# Side-chain requirements of a minibinder against a DUF2513 protein

The starting design is a helical minibinder of 69 residues, modelled against a DUF2513 domain-containing protein from Bacillota.

Starting design: NYIDFLEDTINNENMTDEDRKILRKYLKIFRKVIKEAKEKGVSSELIEEVFKIFFDYIFSFLLKVLLRR

Target: MSVTKENLDRVLAYLPYFQDQETEKFEVSSVSMAGPYIYAEQVVKFLKTLHEEGLIIDFDWHGWGQESIRYFTDRELIESADLETVQKLFSTIVKAEKITNGVLAEMITKGVIVDLLLRLSQLRNEMQKG

Computed backbone of the complex, before any changes:
Amino acid sequence: MSVTKENLDRVLAYLPYFQDQETEKFEVSSVSMAGPYIYAEQVVKFLKTLHEEGLIIDFDWHGWGQESIRYFTDRELIESADLETVQKLFSTIVKAEKITNGVLAEMITKGVIVDLLLRLSQLRNEMQKG
Amino acid sequence: NYIDFLEDTINNENMTDEDRKILRKYLKIFRKVIKEAKEKGVSSELIEEVFKIFFDYIFSFLLKVLLRR
Repeated sequence: MSVTKENLDRVLAYLPYFQDQETEKFEVSSVSMAGPYIYAEQVVKFLKTLHEEGLIIDFDWHGWGQESIRYFTDRELIESADLETVQKLFSTIVKAEKITNGVLAEMITKGVIVDLLLRLSQLRNEMQKG
Repeated sequence: NYIDFLEDTINNENMTDEDRKILRKYLKIFRKVIKEAKEKGVSSELIEEVFKIFFDYIFSFLLKVLLRR
């Protein structure tokens, strides 16, 4: 299904939250060796919003793994990504976090989530030009 | 193909020596398991399922460690 401007606006509502470096997004449990990363309620809500608003898609991430690495290691590429690429990047992060706890924490810490939301904002604004 | 991509990434991208060693060990196990399954005549469907499990595990860990630095 096509993603609408309204879908994007509900996701983009989280941009100020992730831009605020003073707000703690996760904590590392000192009690557990198996699951050290515990995400704040707003991060959990953000993940649910990504799903609800169509930013998480089913695609062949095995075949796209090499491309995803390019975006995560050369972050400037995100600045020109199309909507489908942004969806794939969010989907890759979410899927990887389910397998390996802490992937999302690293993406938050390095600013990847903010980069993706900023690009999504640009894409949302371009939709008005049609 | 996907195994070669993982190996190239593990060898060439920035990560700690410890993380690189762990990933190389996992990749070696992955190659061995797939090779032995083919030699024993395991169905291509089952080999594909095993491949996806190993790939997902190695790749998700790779994503975590690539960003840790």

All structures and effects described here are computed rather than measured, and rest on how a structure prediction rates the interface.

The binder's third helix makes most of the contacts. Its D56 hydrogen-bonds to target W61 and H62, while its S60 and K64 hydrogen-bond to a target loop, at T100 and the backbone of N101 respectively. Binder F59, L63, L66 and L67 form a nonpolar stripe across target W61, I69, F72 and M107. From the binder's first helix, Y2 rests on target H62 and G63, and F5 on target G65, Q66 and I69.

Each variant is compared with the baseline, the best design up to that point. Mutations are always in the binder and are carried forward only where stated.

## The edges of the interface

The first variant carries K52->N, at a third-helix lysine that lies against target H62. Predicted binding is essentially unchanged. The asparagine touches the same histidine, which suggests that this contact needs neither the length nor the charge of lysine.

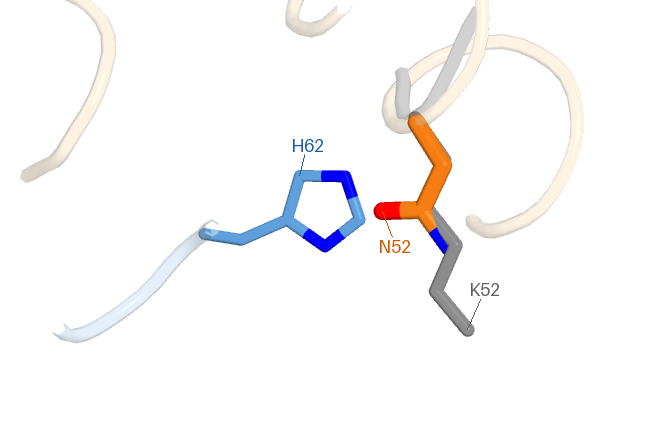
K52->N beside target H62, with the old side chain in gray, the new one in orange and the target in blue. Throughout, dashed lines are the polar contacts of just the one model drawn; the text follows the consensus of the predictions, so the two can differ.

At the C-terminus, R68->L and R69->L replace an arginine resting on target E106 and another that grazes target K110. Predicted affinity falls sharply. The leucines keep similar contacts, so the cause may be the loss of positive charge near the acidic target E106, although the two mutations are not separated.

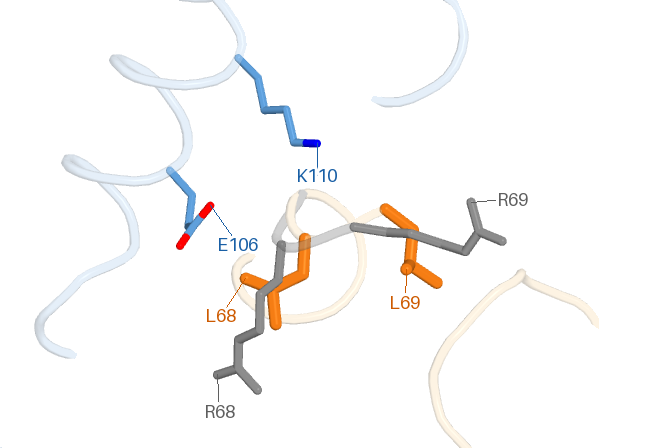
R68->L and R69->L with target E106 and K110.

F5->V shrinks the first-helix side chain that covers target G65, Q66 and I69. The variant comes out level with the baseline in the prediction. Valine reaches only target Q66, but binder T9 now meets target I69 and may make up for part of the missing ring.

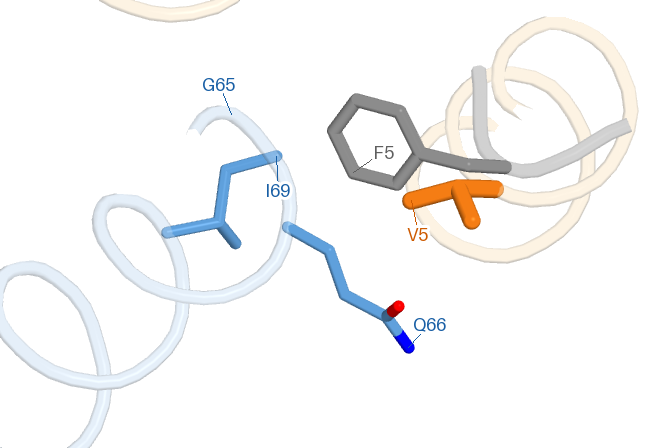
F5->V with target G65, Q66 and I69.

## The middle of the third helix and its neighbours

S60->E changes a serine that sits against target A96 and I99 and hydrogen-bonds to target T100. The variant is predicted to bind far worse, and it cannot be placed reliably on the target. A long, charged glutamate probably does not fit a close approach where a small hydroxyl group finds a partner.

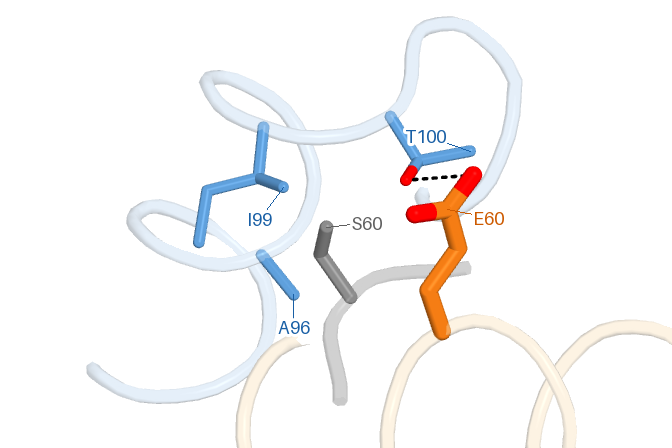
S60->E with target A96, I99 and T100.

Y2->W enlarges the ring lying on target H62 and G63, while D56->V replaces the aspartate that bonds to target W61 and H62 and touches target I99. The predicted effect is strongly negative, and the binding mode becomes uncertain. Valine's inability to form side-chain hydrogen bonds is a plausible cause, but the bulk of tryptophan could also contribute.

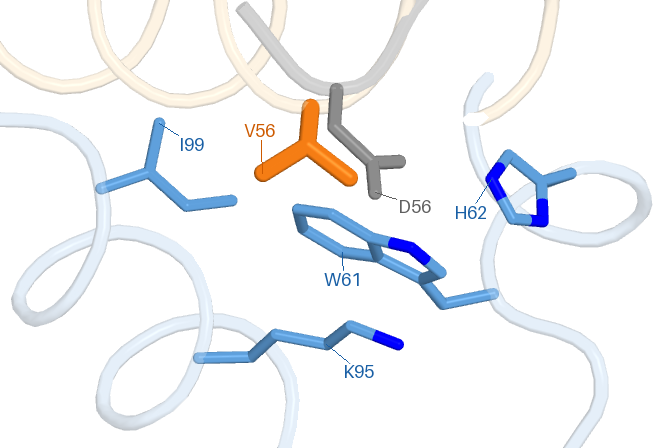
D56->V, with the variant laid onto the earlier design's pose, beside target W61, H62, K95 and I99.

In the nonpolar stripe, F59->I alters the contact with target W61, G65 and I69, and L67->I the contact with target E106 and M107. Together they leave predicted binding much weaker, with no dependable arrangement of the complex. Isoleucine branches next to the backbone, which may cost reach and suit the helix less well at either position.

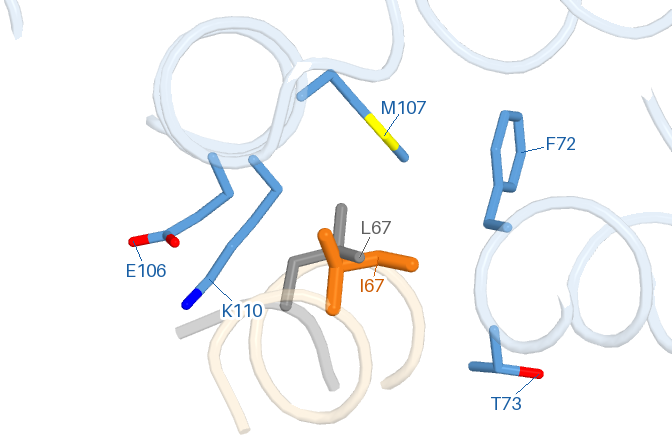
L67->I with target F72, T73, E106, M107 and K110.

T9->F puts an aromatic ring on the first helix, where threonine has no consistent target contact. This variant comes out behind in the prediction. The ring reaches target I69, but binder L66 shifts from that residue to target T73, and binder F5 loses target G65. Although binder L67 gains a backbone hydrogen bond to target K110, the ring appears to displace useful packing.

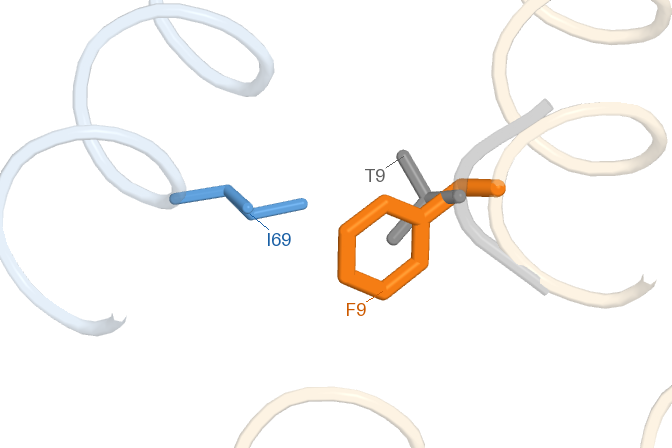
T9->F with target I69.

Y57->K exchanges a tyrosine lying on target I99 for a flexible, charged residue. Predicted affinity holds steady. Lysine only brushes target I99 and T100, so the tyrosine's packing seems to contribute little.

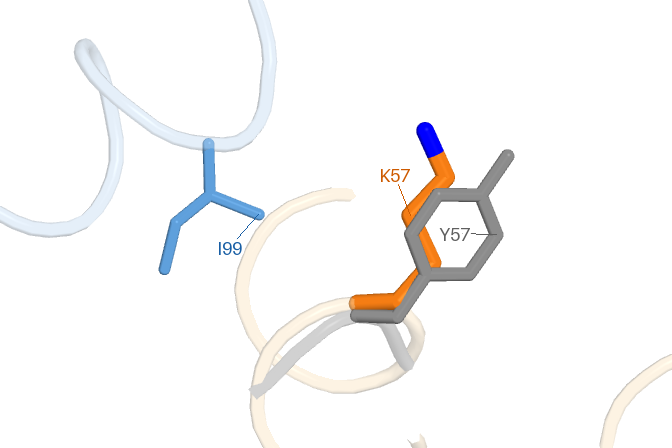
Y57->K with target I99.

D56->I, made alone, replaces the hydrogen-bond partner of target W61 and H62 with a hydrocarbon side chain. Predicted binding is far weaker. Isoleucine still touches target W61, H62 and I99, but the hydrogen bonds are gone. Binder S60 also loses its bond to target T100, and binder Y2 its contact with target H62. The aspartate's directional bonds probably help to position the surrounding interface in a way that nonpolar contact cannot.

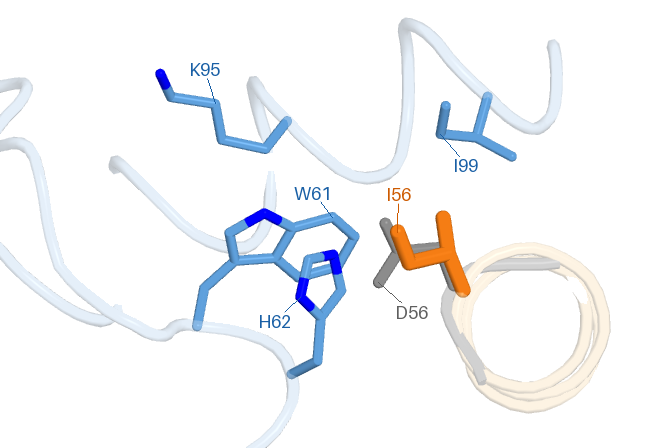
D56->I with target W61, H62, K95 and I99.

## The C-terminal end

K52->N returns at the contact with target H62, now paired with L67->M, at the leucine resting on target E106 and M107. The pair is predicted to bind better, and both mutations enter the baseline. Asparagine keeps its histidine contact, while methionine retains the leucine's partners and adds target F72 and K110. Because K52->N alone is neutral, the gain most likely comes from methionine, whose longer, unbranched chain can follow more of this surface.

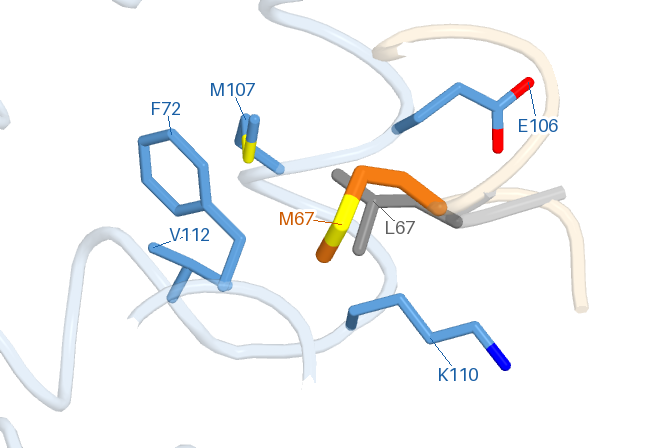
L67->M with target F72, E106, M107, K110 and V112.

R69->Q changes the terminal residue, which in the new baseline makes a backbone hydrogen bond to target K110. Predicted affinity rises, and the mutation is kept. Glutamine makes only glancing contact with that lysine, so the contacts do not explain the gain. Relief of repulsion between neighbouring positive charges is one possibility.

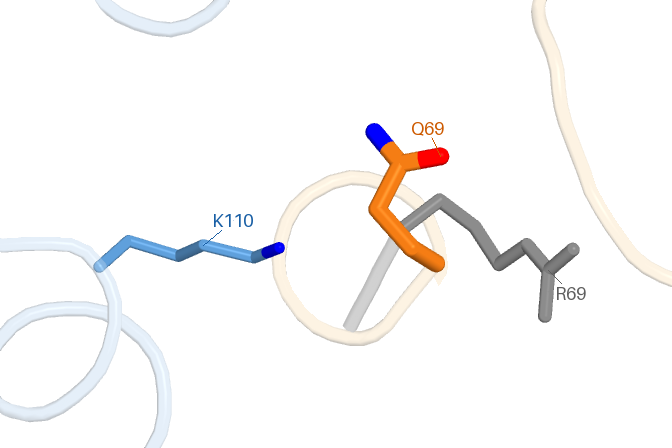
R69->Q with target K110.

L66->A trims the leucine that lies against target I69 to a methyl group. The variant falls far behind in the prediction. Alanine has no consistent contact with the target, which suggests that a nonpolar side chain long enough to cover target I69 is an important part of the stripe.

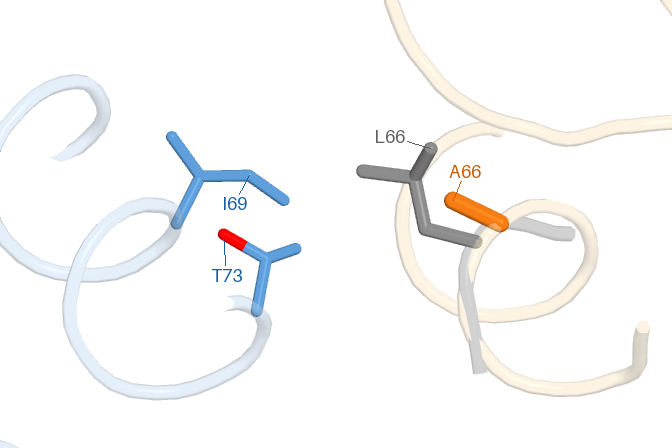
L66->A with target I69 and T73.

## The target helix from W61 to F72

D56->Q lengthens and neutralizes the partner of target W61 and H62, and the accompanying R68->K swaps one basic residue for another against target E106. The predicted effect is negative. Glutamine touches target W61 and I99 without the aspartate's hydrogen bonds, lysine stays on target E106, and binder L63 gains target V103 and M107. The missing bonds are the likeliest cause, in line with the other replacements of binder D56, although a cost from the lysine cannot be excluded.

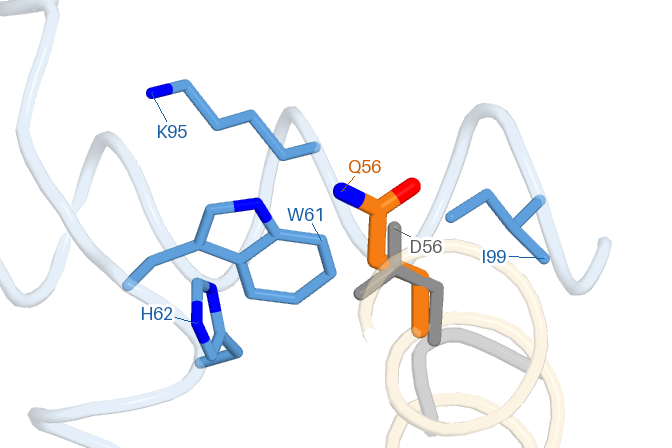
D56->Q with target W61, H62, K95 and I99.

Y2->L replaces the ring on target H62 and G63, together with F51->M at a third-helix position that makes no lasting target contact. Predicted binding is stronger, and this variant becomes the baseline. Leucine keeps only target H62, methionine remains off the interface, and binder F61 gains a backbone hydrogen bond to target T100. A small change in how the helices settle may be responsible, but neither mutation can be credited alone.

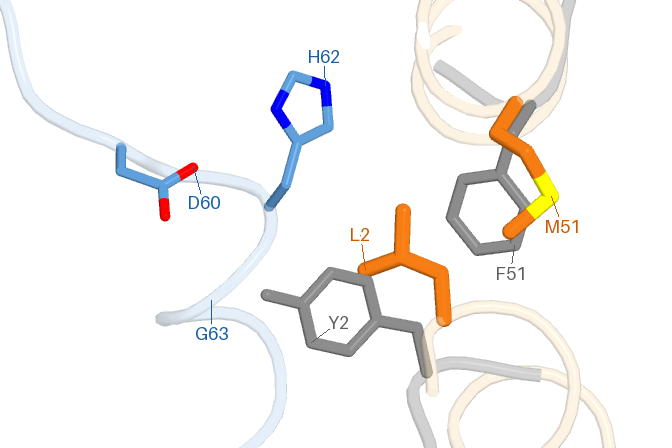
Y2->L and F51->M with target D60, H62 and G63.

L2->Y restores tyrosine at the contact with target H62, while F5->T replaces the ring spanning target G65, Q66 and I69. Predicted affinity falls. Tyrosine touches target H62, and threonine only target Q66. Valine gives up the same contacts without penalty in the starting design, so the cost may instead reflect threonine's polarity, the returning tyrosine or the changed background.

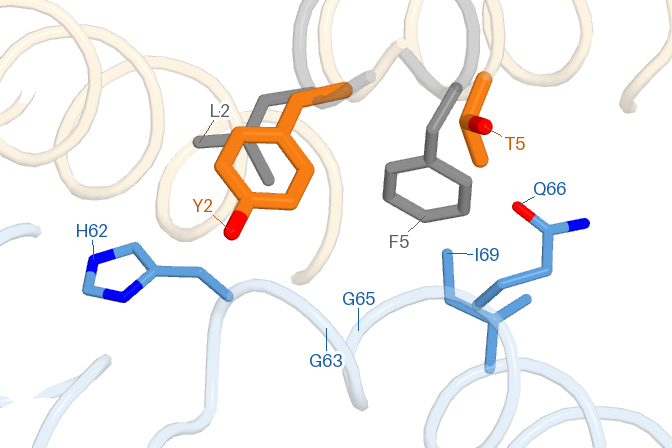
F5->T and L2->Y with target H62, G63, G65, Q66 and I69.

E13->K reverses the charge of a binder loop residue that skims target I69. The prediction shows no appreciable change. Lysine makes only light contact with target I69 and T73, and the position is probably too peripheral for its charge to matter.

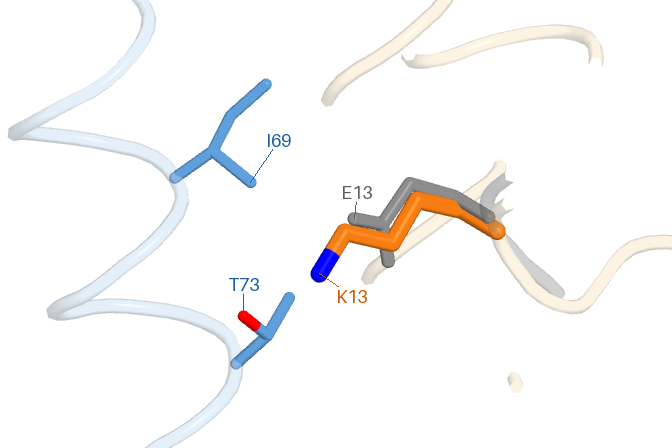
E13->K with target I69 and T73.

L2->D places an acid where leucine meets target H62, and F59->L removes the ring that lies on target W61, G65 and I69. The variant is predicted to bind worse. Aspartate makes no stable target contact, the new leucine falls short of target I69, and binder F61 loses its backbone bond to target T100. Reduced nonpolar coverage at either mutated position could account for the result.

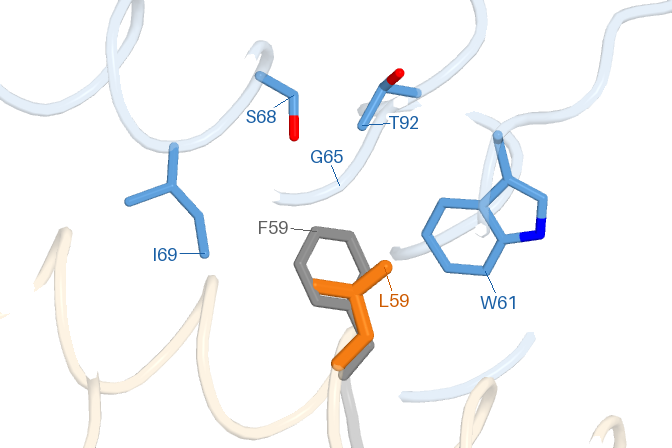
F59->L with target W61, G65, S68, I69 and T92.

## The interface as a whole

The best design carries Y2->L, F51->M, K52->N, L67->M and R69->Q. It is predicted to bind far better than the starting design, and its interface is modelled with confidence. In this model, binder R68 forms a salt bridge with target E106, and binder Q69 makes a backbone hydrogen bond to target K110.

Final design: NLIDFLEDTINNENMTDEDRKILRKYLKIFRKVIKEAKEKGVSSELIEEVMNIFFDYIFSFLLKVLMRQ

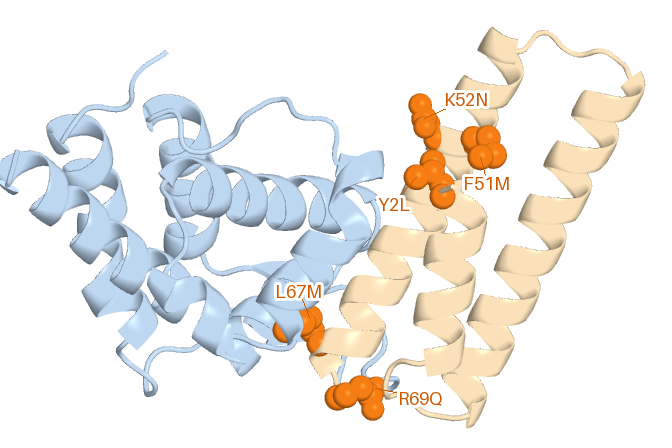
The final complex, with the target in pale blue, the binder in pale orange and the side chains that differ from the start as orange spheres.

Against this target, the predictions favor a helix that combines polar anchors with a nonpolar stripe. The anchors are an aspartate at binder position 56, bonded to target W61 and H62, and a small serine at 60, bonded to target T100. The stripe does best with phenylalanine at 59 and leucine at 66, both reaching target I69, and methionine at 67, extending to target F72 and K110. Arginine is favored at 68, opposite target E106, and neutral glutamine at 69, beside target K110. The evidence for positions 59 and 68 comes only from paired mutations, as does the preference for leucine at 2 with methionine at 51. Binder F55, L63 and K64 also line the interface but are untested.

Binder positions 13, 52 and 57 tolerate the substitutions tried, and position 5 accepts valine. The predictions argue against removing the hydrogen bonds at 56, placing a long acidic residue at 60, crowding target I69 with a ring at 9, or shortening the reach of the nonpolar stripe.